# Fitting a nanobody to a charged helical face of GreA

How do you grip a surface that is already comfortable in water? This site on the transcription elongation factor GreA, from an unclassified Chloroflexota bacterium, is helical and crowded with glutamate, arginine and glutamine, with little nonpolar surface between them. A binder has to compensate for any polar group it buries.

Target sequence: MTAELDELTRVKRPEVVARIKTAREHGDLKENAEYHAAREEQSFLEGRVQALEDRIRRAVVADETATGRVLIGSTVKVETGGDEVTYTIVGSAEANPAAGRLSSASPVGAALLGALPGAEVEVRTPRGPVRYRVLAVD

Starting nanobody (VHH): QVQLVESGGGLVQAGGSLRLSCAASRSISGISLMGWYRQAPGKQRELVADIFYYGDTDYADSVKGRFTIARDNAKNTAYLQMNSLKPEDTAVYYCNAKLYRGGLISLWGQGTQVTVSS

Structure prediction before any mutation:
Amino acid sequence: MTAELDELTRVKRPEVVARIKTAREHGDLKENAEYHAAREEQSFLEGRVQALEDRIRRAVVADETATGRVLIGSTVKVETGGDEVTYTIVGSAEANPAAGRLSSASPVGAALLGALPGAEVEVRTPRGPVRYRVLAVD
Amino acid sequence: QVQLVESGGGLVQAGGSLRLSCAASRSISGISLMGWYRQAPGKQRELVADIFYYGDTDYADSVKGRFTIARDNAKNTAYLQMNSLKPEDTAVYYCNAKLYRGGLISLWGQGTQVTVSS
């Protein structure tokens, strides 16, 4: 996967770009079979590159989930101020702090992303810094 | 304007099968990938399966061994055979095609509902 991506981006992409440039120098782009063939191959190449990049990204996310770190979608139990509180980390459109659904972009949500059980994070609030200790990540 | 036309969705009992089809509304060259994404209520859209012009496939882990994707390049058509369906497969399934025209372009179908009852 990584080797194929490297070959596509370092070798094949420059080659197809050069083919397109050379074909354009012949003129009459409508009737230029070389130009159209090169453009079609460019489309296959760029689509393949994106597919491989996406596959790698999904594999990284799956590996991070297996490590038990806080991610978007995680339910996180924390200790703060002597109290245990449970949050679910969500996207901004789904946020409802009163119901325990924190945006990943919020100060608390962002501070919790990537944390493992046992970690402590500090969040600056209008009333000063607040510490959260992660107890569990589901 | 090219549209993706989906068919084959519906209601099915757990353990059953459905076959989705997706065709481009007119001839178009350079479709690199075709495939399906799905979105259940309250969840993000996720890749189910795709297939490269030259045949390489990718499947979500949750469907491996149960779903099979194929494509007919001459017809710009993709097929998703869905076997051993589970209630968890219930979602709107969206056909997707990718091509490059100075930038990457995704074409999306309107979606077809698949409902798997227990």

Numbering runs sequentially along each chain, with no antibody scheme. Every structure and binding effect here is a computational prediction, not a measurement. Each design is compared with the reference, meaning the best design so far, and mutations are always in the binder.

## 1. Positions 32 and 53

The mutations are S to N at position 32 and Y to M at position 53. S32, in CDR1, lies against target F44 and G47 and hydrogen-bonds to the F44 backbone. Y53, in CDR2, also contacts F44.

Predicted verdict: a loss. No reliable pose emerges. Either a crowded backbone contact or a missing aromatic ring could be responsible.

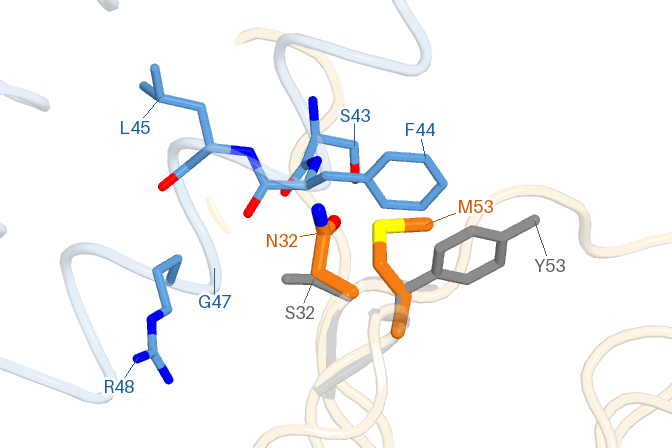
S to N at 32 and Y to M at 53, overlaid on the earlier pose near target F44 and G47, with old side chains gray, new ones orange and target residues blue. These views use one predicted model apiece and draw its polar contacts as dashes; only those that persist from model to model count as bonds in the text.

## 2. Position 30

Next is G to R at position 30 in CDR1, where the glycine backbone hydrogen-bonds to target S43.

This mutation decreases predicted affinity and leaves the docking uncertain. Glycine may allow a close approach or backbone shape that arginine cannot.

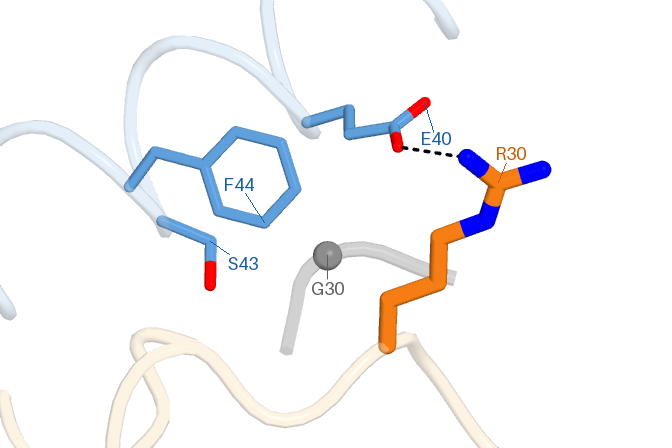
G to R at 30, with target E40, S43 and F44.

## 3. Positions 33 and 102

This design pairs L to F at position 33 with G to P at position 102. L33 rests on target A51, while G102, in CDR3, only grazes R39.

Swapped into the reference, the pair impairs modelled binding, and no dependable pose results. Phenylalanine may be too bulky, or proline may distort the loop.

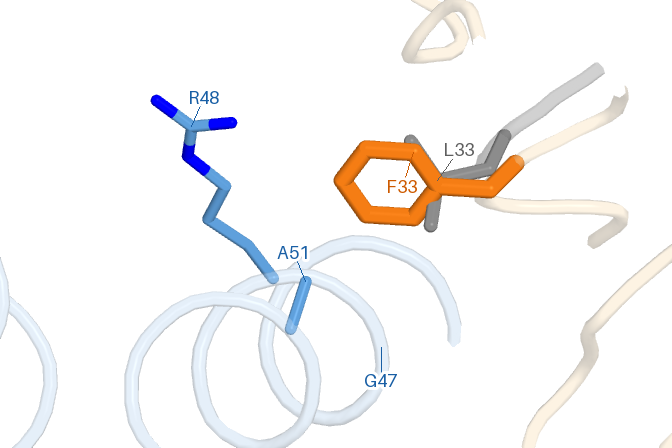
L to F at 33, with target G47, R48 and A51.

## 4. Positions 56 and 98

Here we have D to R at position 56 and K to F at position 98. D56, in CDR2, forms a salt bridge with target R48 but sits near the like-charged E4. K98, in CDR3, leans on Q50.

With both in place, the binder is predicted to fall far short of the reference, without a settled pose. Putting a positive charge beside R48 is a plausible cause, though neither mutation is isolated.

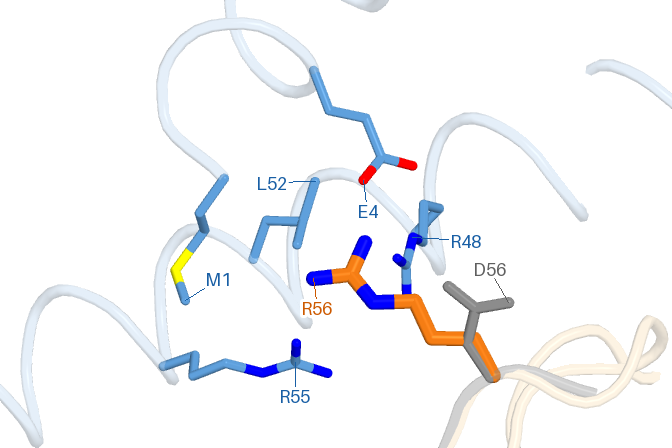
D to R at 56, overlaid on the earlier pose near target E4, R48 and R55.

## 5. Position 100

The mutation is Y to K at position 100. This CDR3 tyrosine covers target Q42, S43 and E46, and its backbone hydrogen-bonds to S43.

The computed verdict is a large loss, with no trustworthy placement. Lysine might seem a natural partner for E46, but the ring's broad packing surface probably matters more.

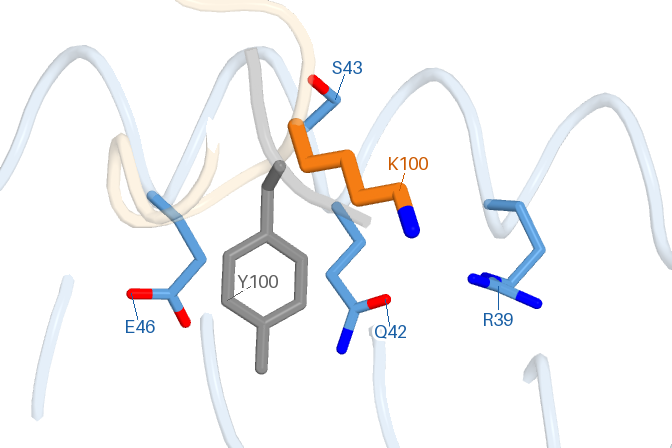
Y to K at 100, overlaid on the earlier pose near target Q42, S43 and E46.

## 6. Position 101

Now comes R to G at position 101, a CDR3 residue that just brushes target S43.

The change lowers expected affinity, and the pose becomes uncertain. So faint a contact does not explain this; glycine may make the loop too flexible.

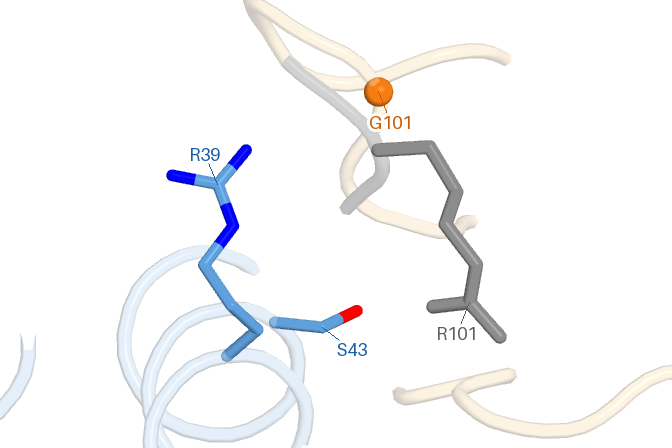
R to G at 101, with target R39 and S43.

## 7. Position 33

This design makes L to V at position 33, where the CDR1 leucine sits on target A51.

In the reference, this swap boosts predicted binding, so V33 is carried forward. Valine keeps the A51 contact, and binder framework residue L47 now reaches target R58. A shorter side chain may let the nanobody settle closer to the helix, consistent with the loss in the design containing phenylalanine here.

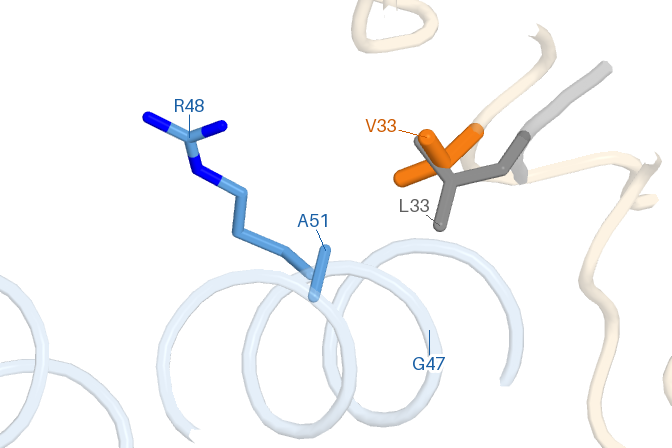
L to V at 33, with target G47, R48 and A51.

## 8. Positions 29 and 56

The mutations are S to R at position 29 and D to E at position 56. S29, in CDR1, hardly reaches target E40. D56 pairs with R48 and lies close to E4.

With these in place, the binder is predicted to outbind the reference, and both stay. R29 still only skims E40, while E56 gives up the salt bridge, barely meets R48 and no longer crowds E4. Relief of that repulsion or longer-range attraction between R29 and E40 could help, but the contacts don't settle it.

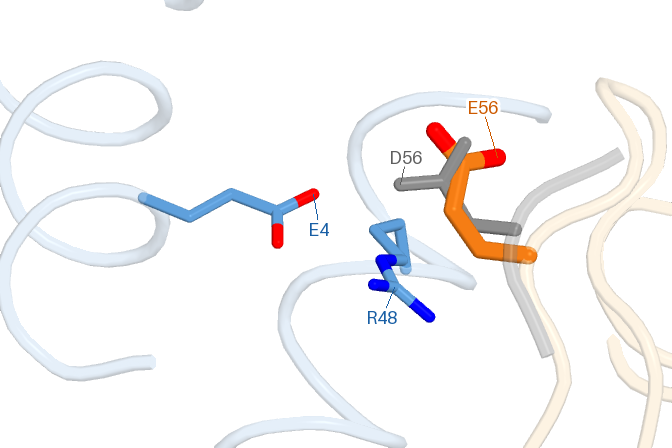
D to E at 56, with target E4 and R48.

## 9. Positions 53 and 58

Next are Y to F at position 53 and D to Q at position 58, both in CDR2. Y53 contacts target F44, and D58 makes salt bridges with R55 and R58.

Modelled verdict: a large loss, with no convincing pose. Neutral glutamine cannot replace two salt bridges, which makes it my main suspect, but the missing tyrosine hydroxyl may also count.

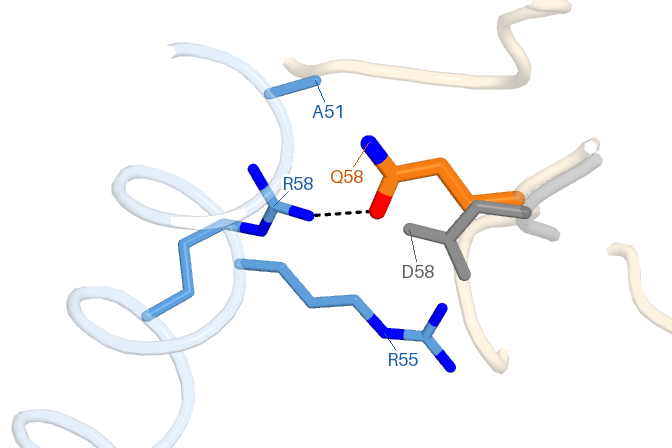
D to Q at 58, with target A51, R55 and R58.

## 10. Position 32

The mutation is S to D at position 32. In the current reference, serine hugs target F44 and G47 and hydrogen-bonds to the backbone of F44 and R48.

Predicted affinity drops sharply, and no firm docking is found. Aspartate would press a larger, charged group against the helix backbone, where there is probably little room or water.

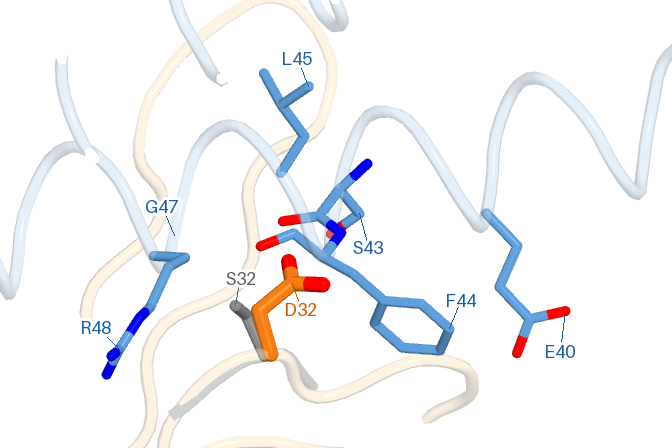
S to D at 32, overlaid on the earlier pose near target F44, G47 and R48.

## 11. Position 104

Here it is L to F at position 104, in CDR3, where leucine rests against target Q50.

Introduced into the reference, the mutation severely impairs modelled binding and leaves the pose unresolved. Both residues are hydrophobic, so the problem is likely the ring's size or rigid shape.

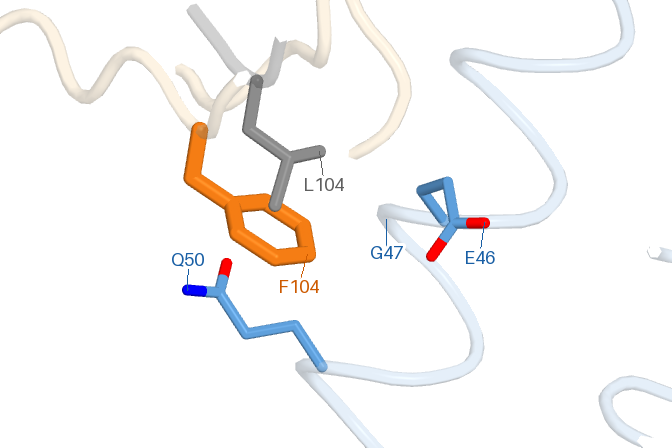
L to F at 104, with target E46, G47 and Q50.

## 12. Positions 52 and 54

This design combines F to L at position 52 and Y to K at position 54 in CDR2. F52 lies on target F44 and R48. Y54 contacts F44 and now hydrogen-bonds to E41.

The binder is expected to underperform the reference badly, and its placement is unreliable. Removing two rings probably dismantles the packing around F44, though their shares cannot be separated.

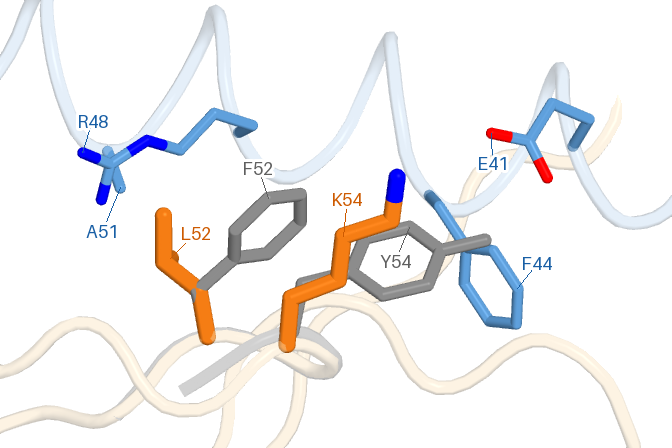
F to L at 52 and Y to K at 54, overlaid on the earlier pose near target E41, F44 and R48.

## 13. Positions 30 and 53

The mutations are G to M at position 30 and Y to H at position 53. G30 makes a backbone hydrogen bond to target S43, and Y53 sits against F44.

The predicted verdict is a heavy loss, with no credible pose. Methionine may obstruct a spot suited to glycine, as arginine seems to, and histidine offers F44 a smaller, more polar ring. Either could contribute.

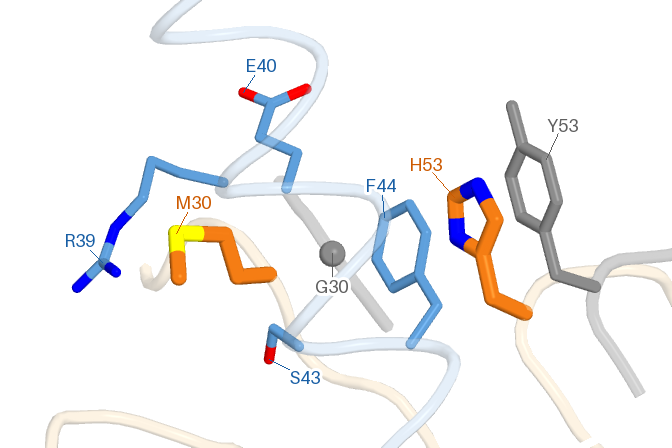
G to M at 30 and Y to H at 53, with target E40, S43 and F44.

## 14. Position 99

Next is L to M at position 99, a CDR3 residue in marginal contact with target S43.

The change leaves computed affinity about the same and is not kept. Methionine is equally peripheral, although binder R29 now rests on target E40. These similarly sized hydrophobic residues seem interchangeable here.

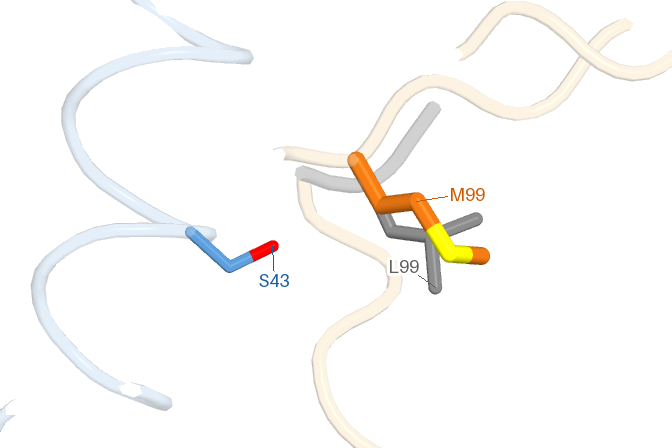
L to M at 99, with target S43.

## 15. Position 54

This design makes Y to H at position 54, where tyrosine lies against target F44 and hydrogen-bonds to E41.

Swapped into the reference, it greatly weakens predicted binding, and no clear pose remains. Histidine is aromatic and can hydrogen-bond, but is probably too short to serve both partners. Lysine, tried earlier, lacks the ring altogether.

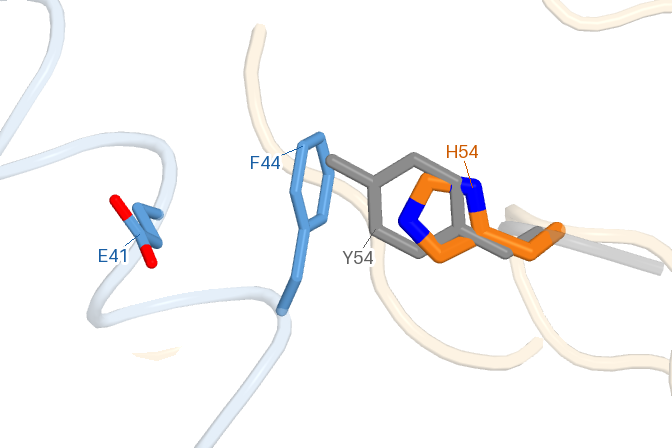
Y to H at 54, with target E41 and F44.

## 16. Position 32

Here S to N at position 32 is tried alone. Serine fits against target F44 and G47, bonding to the backbone of F44 and R48.

With asparagine in place, the binder is modelled as far weaker than the reference and cannot be docked reliably. Since both neutral asparagine and charged aspartate lose, size is the likelier shared problem.

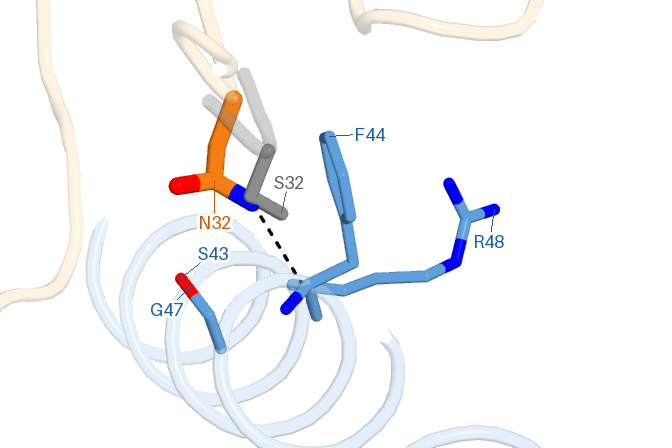
S to N at 32, with target S43, F44, G47 and R48.

## 17. Position 52

The mutation is F to W at position 52, whose ring contacts target F44 and R48.

Predicted verdict: a gain, and W52 joins the reference. Tryptophan keeps both contacts and adds a hydrogen bond to the F44 backbone. Binder G30 gains a backbone bond to target E40, while binder D58 loses its salt bridge with target R58. The indole probably helps by combining a broad surface with a hydrogen-bond donor, which phenylalanine and leucine lack.

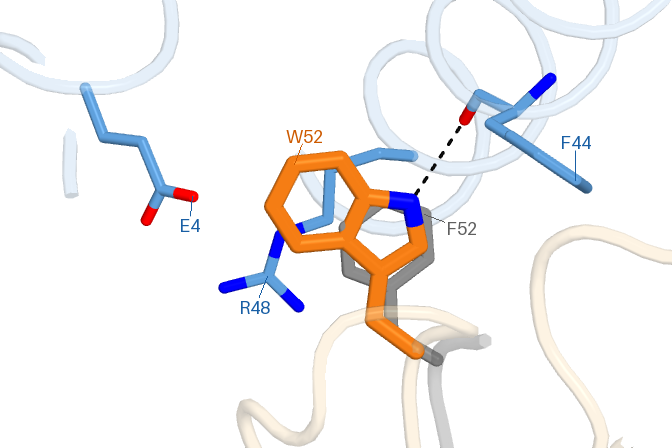
F to W at 52, with target E4, F44 and R48.

## 18. Positions 31 and 98

This design pairs I to L at position 31 with K to Y at position 98. I31, in CDR1, only grazes target F44, and K98 leans on Q50.

Together they increase predicted affinity, and both are kept. L31 remains marginal, whereas Y98 spreads over target G47, Q50 and A51 and hydrogen-bonds to D54. Binder D58 regains its bridge with R58, and G30 loses its bond to E40. The contacts point toward tyrosine, though it is not tested alone. The earlier phenylalanine here could not bond to D54, and it also came with arginine at 56.

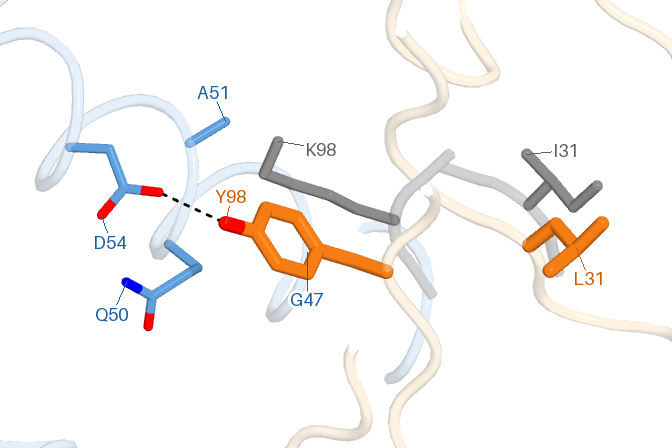
K to Y at 98 and I to L at 31, with target G47, Q50, A51 and D54.

## What this target wants

Design 18 is the overall best, predicted to bind far better than the start through a confidently modelled interface. It carries R29, L31, V33, W52, E56 and Y98.

Final sequence: QVQLVESGGGLVQAGGSLRLSCAASRSIRGLSVMGWYRQAPGKQRELVADIWYYGETDYADSVKGRFTIARDNAKNTAYLQMNSLKPEDTAVYYCNAYLYRGGLISLWGQGTQVTVSS

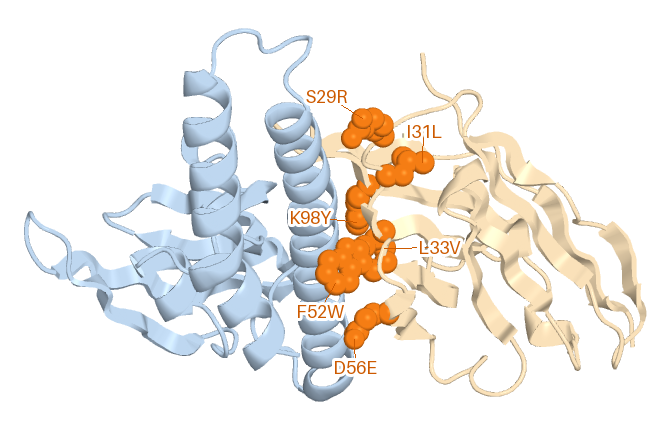
The final complex, with the target pale blue, the binder pale orange and side chains that differ from the start as orange spheres.

The predictions favor an aromatic cluster around target F44: binder W52, Y53 and Y54, with W52 bonding to the backbone and Y54 to E41. Further tyrosines cover the helix, Y100 near S43 and E46, and Y98 from G47 to D54. Where the binder comes close, they favor compact residues: glycine at 30, serine at 32 and valine at 33. Acidic D58 suits target R55 and R58, although its role is never isolated, and the salt bridge from position 56 appears dispensable.

On this evidence, avoid enlarging positions 30 and 32, putting phenylalanine at 104 or glycine at 101, and trading the tyrosines at 54 and 100 for smaller or charged residues. Even on this charged face, the predictions lean toward well-fitted rings that both pack and hydrogen-bond.